The target is a response regulator from Alphaproteobacteria.

Target sequence: MSLSLLNNSDCIKVIVAEDEPLIAWMLEDALSGMGLVVVGPFATVAEASTCVLSEDPQLAVLDVDLADGAVYPLADALHKKNVPLIFHTANTDRVDLKGRYDGSRVVLKPSNVTLLQSVVEDACSRLRA

Starting nanobody, numbered sequentially along its chain: QVQLVESGGGLVQAGGSLRLSCAASGSPFSLYLFGWYRQAPGKQRELVAAIKITGRTKYADSVKGRFTISRGNAKNTVYLQMNSLSVEDTAVYYCAAVPELFDEEPDKDSYYEYWGQGTQVTVSS

Structure prediction before any mutation:
């Protein structure tokens, strides 16, 4: 992994919101294996939201449906901070995610973990550019 | 689509052992991450153990050292060996599967998480 554009040599922090424990573990392991620092996984919008300011994540991987409701308040806050959003969700819901969050990516469940990793790696490359 | 059938539950005395089995059919077994969940009366369902395609495992703190998850690829079966059982282990145990790999694009009617019907484990003092 190249960190040449990050002067501090810090790993990219990715906030992860996912309420299903098996899927959360799959995400955490897959992202950590790419050299990312995982913030979470959080099962709730409330927990994830409290960590956004203190951890200052640079990337987000978000399910739409969390244990305490839809992810939109968290996604809105992250998007306002120009944090790239990757939605990893079964919900092909009526909110146009790409219209609401310009530049976001959607990876539908079920998906190959390798596909998710490639979408995340692409986002990391853009952060380093 | 995947069908999961649990077996091996029953009544056991505290300190005893049980081995649960989860037979998987319908889709390639080798494409799935598996987990065992349990739900005791009045409690939320909790993940007990999980195993990846690679064989890497994860356990709840409450069962670590007593329970072992394994996968038998030749029999398309996931096992949970439960040793040193106590009354706190009494629950319905469920097998769950989540796809980790696909060879092709999934059908849009596919589920992303599959569940068995559960098997009762009762530990008597």

Every structure and outcome here is predicted, and none comes from measurement.

## Trial 1

Is D109A worth making in the binder?

Prediction: Probably not; binding is expected to fall sharply. Binder Asp109, in CDR3, has no steady target contact, yet the variant cannot be placed reliably on the target. The contacts do not explain this.

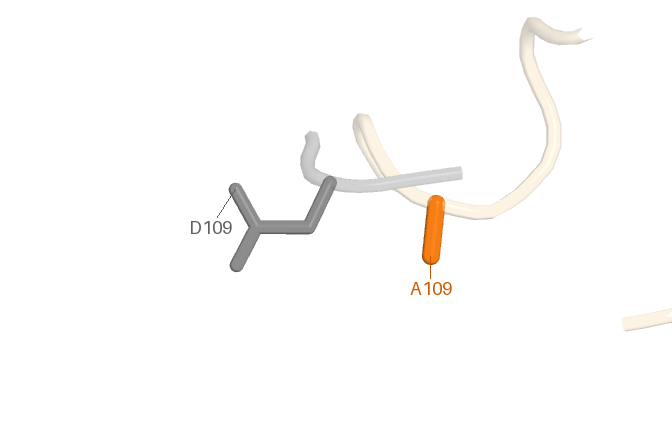
D109A is overlaid on the earlier pose, old side chain gray and new orange, with no target residue (otherwise blue) near enough to draw. Here and below, any dashes link polar atoms that lie close in one sampled model; the description keeps to bonds found in a majority of the models.

## Trial 2

Suppose the binder receives F34I/K58V/S110R. Is that an upgrade?

Prediction: No, a large computed downgrade, with no dependable binding position. In the baseline, binder Lys58 in CDR2 rests against target Trp25, while Phe34 and Ser110 only graze target Leu22 and Pro110, respectively. Losing the long lysine may matter, but no substitution can be singled out.

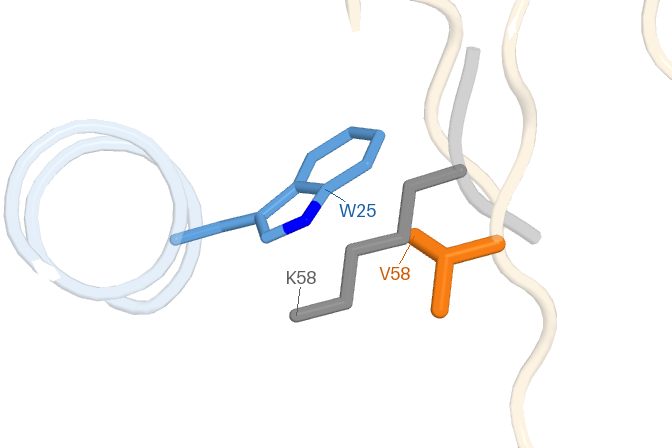
K58V is shown with target Trp25.

## Trial 3

Should G35M go into affinity maturation?

Prediction: No; it seems to undermine modelled binding severely. Binder Gly35, in CDR1, just reaches target Leu22, and the methionine variant finds no convincing fit. There may be no room for a long side chain.

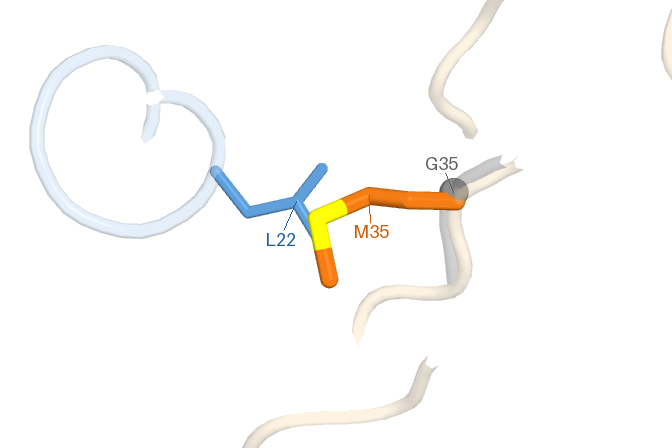
G35M is overlaid on the earlier pose beside target Leu22.

## Trial 4

Is binding diminished in the L33I variant?

Prediction: No, it is expected to stay about the same. Binder Leu33, in CDR1, lies against target Leu22 and Trp25. Isoleucine keeps both and adds target Met26, but binder Leu47 loses contact with Leu22, perhaps cancelling the gain. The starting design remains the baseline.

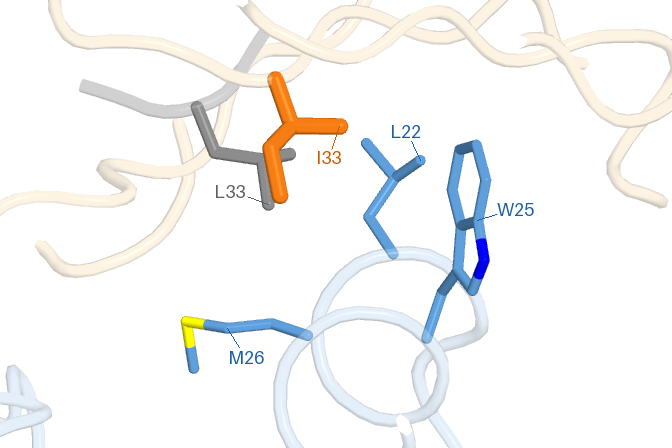
L33I is shown with target Leu22, Trp25 and Met26.

## Trial 5

Is Y111F worth making?

Prediction: Probably, yes; a gain in binding is expected. The substitution removes a hydroxyl from CDR3, but either ring only brushes target Pro110, so the contacts leave the gain unexplained. Y111F joins the baseline.

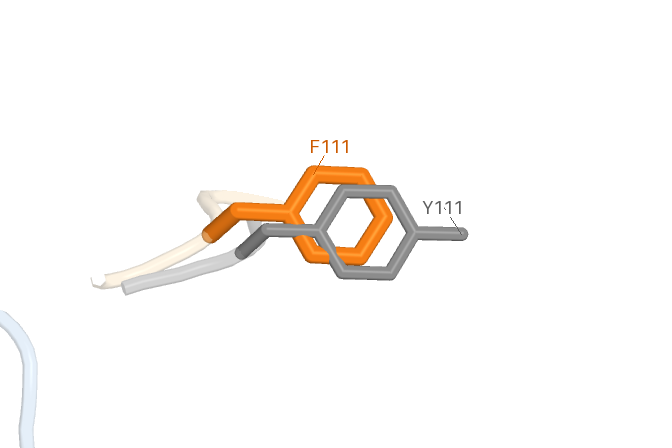
Y111F is shown with no target residue near enough to draw.

## Trial 6

Suppose L33I/K58R/S110T is swapped in. Is that an upgrade?

Prediction: Yes, a computed upgrade, and all three join the baseline. Binder position 33 trades target Leu22 and Trp25 for Met26. Binder Arg58 stays against Trp25 and adds a salt bridge to target Glu28, while Thr110, like the serine it replaces, meets target Pro110. Binder Tyr37 loses a hydrogen bond to the Leu22 backbone. Arginine's flat, positive tip plausibly suits an aromatic ring beside an acid, though its contribution is not isolated.

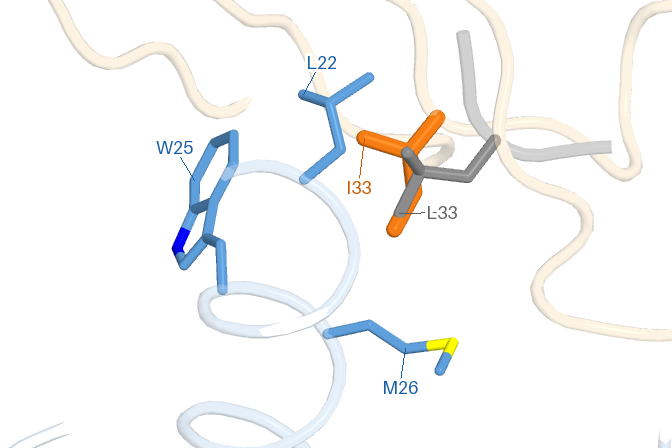
L33I is shown beside target Leu22, Trp25 and Met26.

## Trial 7

Should R56E go into affinity maturation?

Prediction: No; modelled binding drops steeply. Binder position 56, in CDR2, still touches target Trp25, but a salt bridge with target Asp29 gives way to two neighboring negative charges. Repulsion may unsettle the wider interface: binder Glu100 loses target Met26 and its backbone hydrogen bond with Val113, and binder Phe102 loses its hydrogen bond to target Asn112.

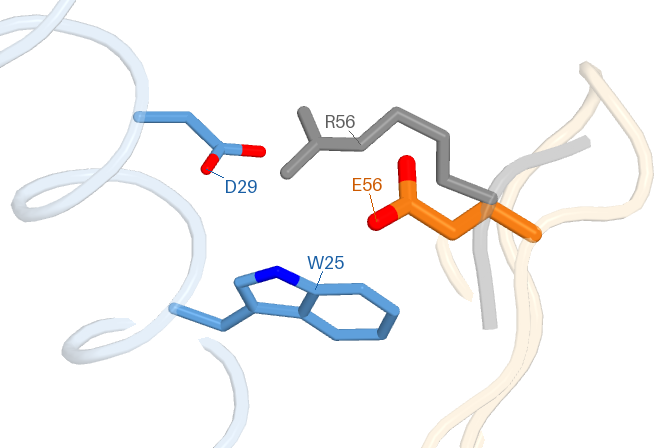
R56E is shown with target Trp25 and Asp29.

## Trial 8

Is binding diminished in the R56E/V98L/Y112E variant?

Prediction: Yes, it is computed to weaken, and the binder shifts. Binder Glu56 again faces target Asp29. In CDR3, Leu98 keeps valine's contacts with target Leu22 and Ile23 and adds Met26. Binder Tyr112 spans target Ile23, Ala90, Lys109 and Pro110, whereas glutamate retains only Pro110. Repulsion and lost packing probably hurt, but it is unclear why the loss is milder than with R56E alone.

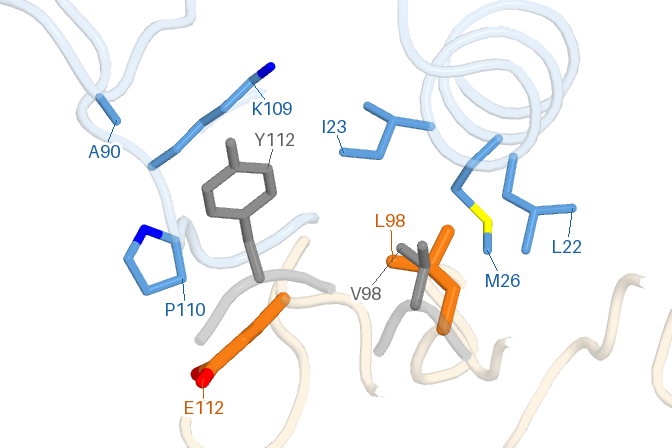
V98L/Y112E is shown with target Leu22, Ile23, Met26, Ala90, Lys109 and Pro110.

## Trial 9

Is R56W/R58K/L101F worth making?

Prediction: Probably not; binding is expected to fall a long way, and no reliable complex emerges. The variant replaces both binder arginines that touch target Trp25 and pair with Asp29 and Glu28. It also enlarges Leu101 in CDR3, which skims target Asn112 and Val113. Disrupted salt bridges are a plausible cause, though added bulk could contribute.

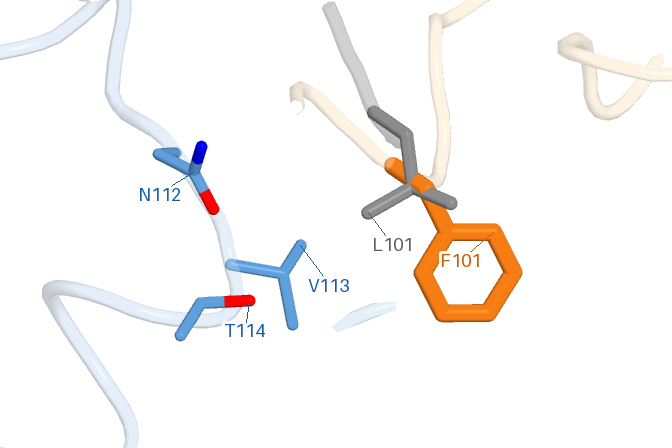
L101F is shown with target Asn112, Val113 and Thr114.

## Trial 10

Suppose the binder receives A50I/L101T/P106F. Is that an upgrade?

Prediction: No, a major computed downgrade that leaves the binder's placement uncertain. In the baseline, Ala50 in CDR2 sits against target Trp25, Pro106 in CDR3 meets target Pro110, and binder Leu101 makes only glancing contact. Larger side chains might crowd the first two sites, or CDR3 might change shape without its proline.

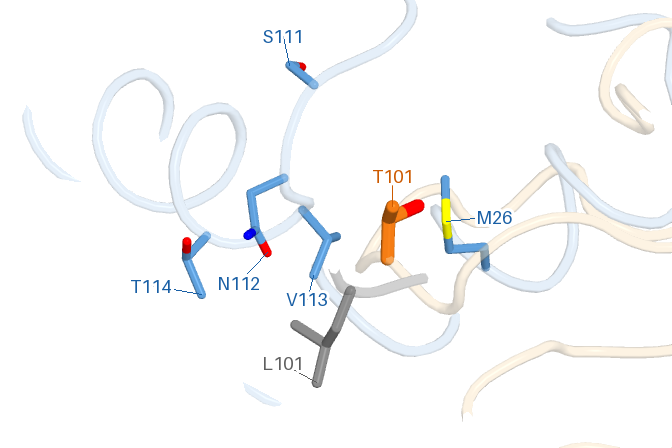
L101T is overlaid on the earlier pose near target Met26 and Ser111 through Thr114.

## Trial 11

Should F34S/R56S/Y112R go into affinity maturation?

Prediction: No; it seems to weaken modelled binding greatly. In CDR1, Ser34 grazes target Leu22 much as phenylalanine does. Binder Ser56 gives up the salt bridge to target Asp29 and hardly reaches Trp25, while Arg112 holds none of tyrosine's contacts steadily. Hydrogen bonds to target Asn112 and Val113 also disappear. These losses apparently outweigh new contacts from binder Tyr37 and Phe111.

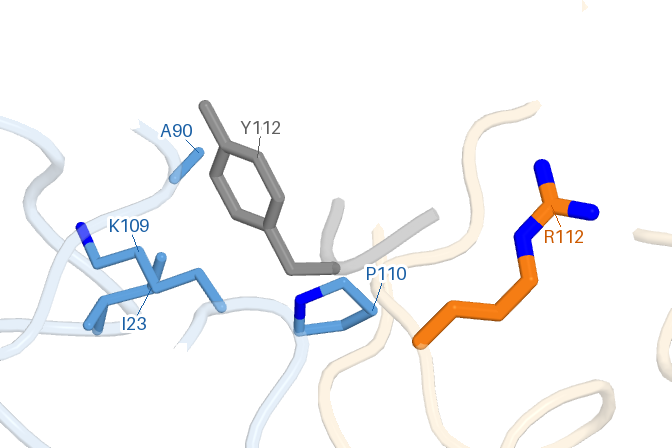
Y112R is shown with target Ile23, Ala90, Lys109 and Pro110.

## Trial 12

Is binding diminished in the K52F variant?

Prediction: No; it is expected to be enhanced. Binder Lys52, in CDR2, lies against target Trp25 and Asp29, forming a salt bridge with the latter. Phenylalanine sacrifices the bridge but touches both residues and reaches target Met26. Its ring probably suits this largely nonpolar helix face, especially with binder Arg56 still pairing with Asp29.

Elsewhere, binder Tyr37 regains its hydrogen bond to target Leu22, and binder Leu47 and Pro99 meet target Trp25 and Pro110, respectively. Binder Phe102 loses its packing against target Ser111 and Asn112. K52F joins the baseline.

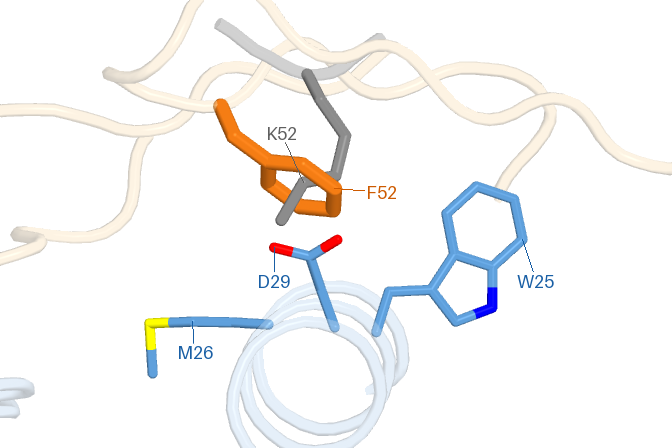
K52F is shown with target Trp25, Met26 and Asp29.

## Trial 13

Is D109A worth making on this baseline?

Prediction: Not for binding; little change is expected, and the baseline stands. Neither side chain holds a steady target contact. Binder Leu101 and Phe102 gain contacts around target Asn112, while binder Pro99 and Tyr112 lose target Pro110 and Ala90, respectively. The contrast with trial 1 suggests that a substitution's cost depends on the rest of the binder.

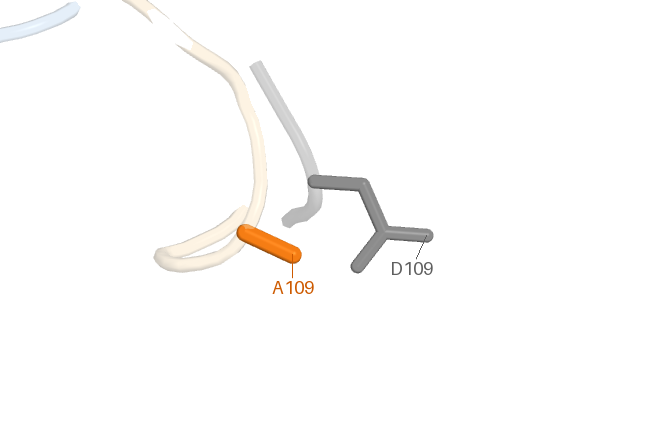
D109A is shown with no target residue close enough to draw.

## Trial 14

Suppose K108I is swapped in. Is that an upgrade?

Prediction: No, more of a wash for computed binding. Neither lysine nor isoleucine at this CDR3 position engages the target steadily, which may be why removing the charge matters little. The baseline is unchanged.

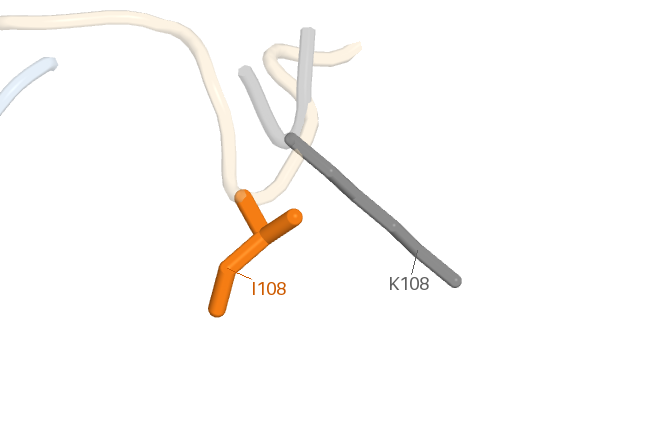
K108I is shown with no target residue within drawing distance.

## Trial 15

Should F52K/E100L/E105V go into affinity maturation?

Prediction: No; modelled binding suffers heavily, with no trustworthy arrangement on the target. F52K reverses the favorable substitution of trial 12. In CDR3, the variant also replaces Glu100, which rests against target Met26 and Val113, and Glu105, which has no steady partner. The reversal probably contributes, but the effects cannot be separated.

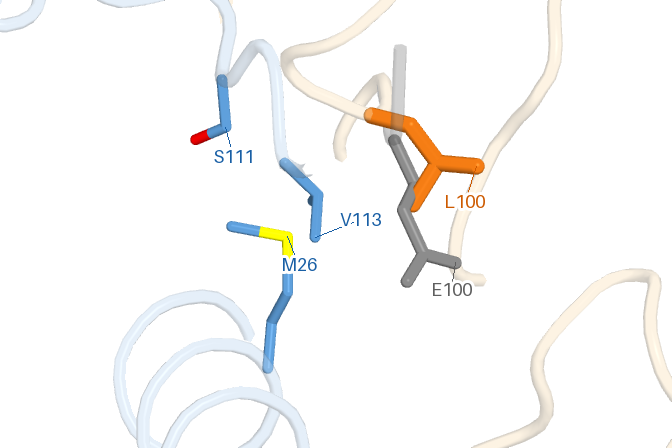
E100L is overlaid on the earlier pose near target Met26, Ser111 and Val113.

## What the predictions favor

The best design, from trial 12, carries L33I/K52F/K58R/S110T/Y111F. It is predicted to bind far better than the starting nanobody, with a confidently modelled interface.

Final sequence: QVQLVESGGGLVQAGGSLRLSCAASGSPFSLYIFGWYRQAPGKQRELVAAIFITGRTRYADSVKGRFTISRGNAKNTVYLQMNSLSVEDTAVYYCAAVPELFDEEPDKDTFYEYWGQGTQVTVSS

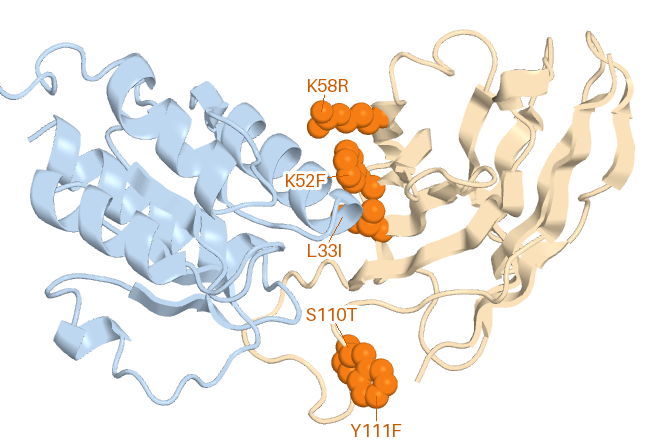
The final complex shows the target in pale blue and the binder in pale orange, with substituted side chains as orange spheres.

The predictions favor nonpolar and aromatic side chains over the target helix bearing Pro21, Leu22, Ile23, Trp25 and Met26. Binder Ile33, Ala50, Phe52 and Val98 supply these, along with framework Tyr37 and Leu47. Beside this patch, target Glu28 and Asp29 suit arginines at binder positions 58 and 56.

Around target Pro110, the models favor close packing by CDR3, with the aromatic Tyr112 also reaching target Ile23, Ala90 and Lys109. Phenylalanine is preferred to tyrosine at binder position 111, for reasons the contacts do not reveal.

The clearest things to avoid in the binder are a negative charge at 56 and a long side chain at 35. Charged replacements for Tyr112 and extra bulk at 50 or 106 also look unfavorable, though they appear only alongside other substitutions.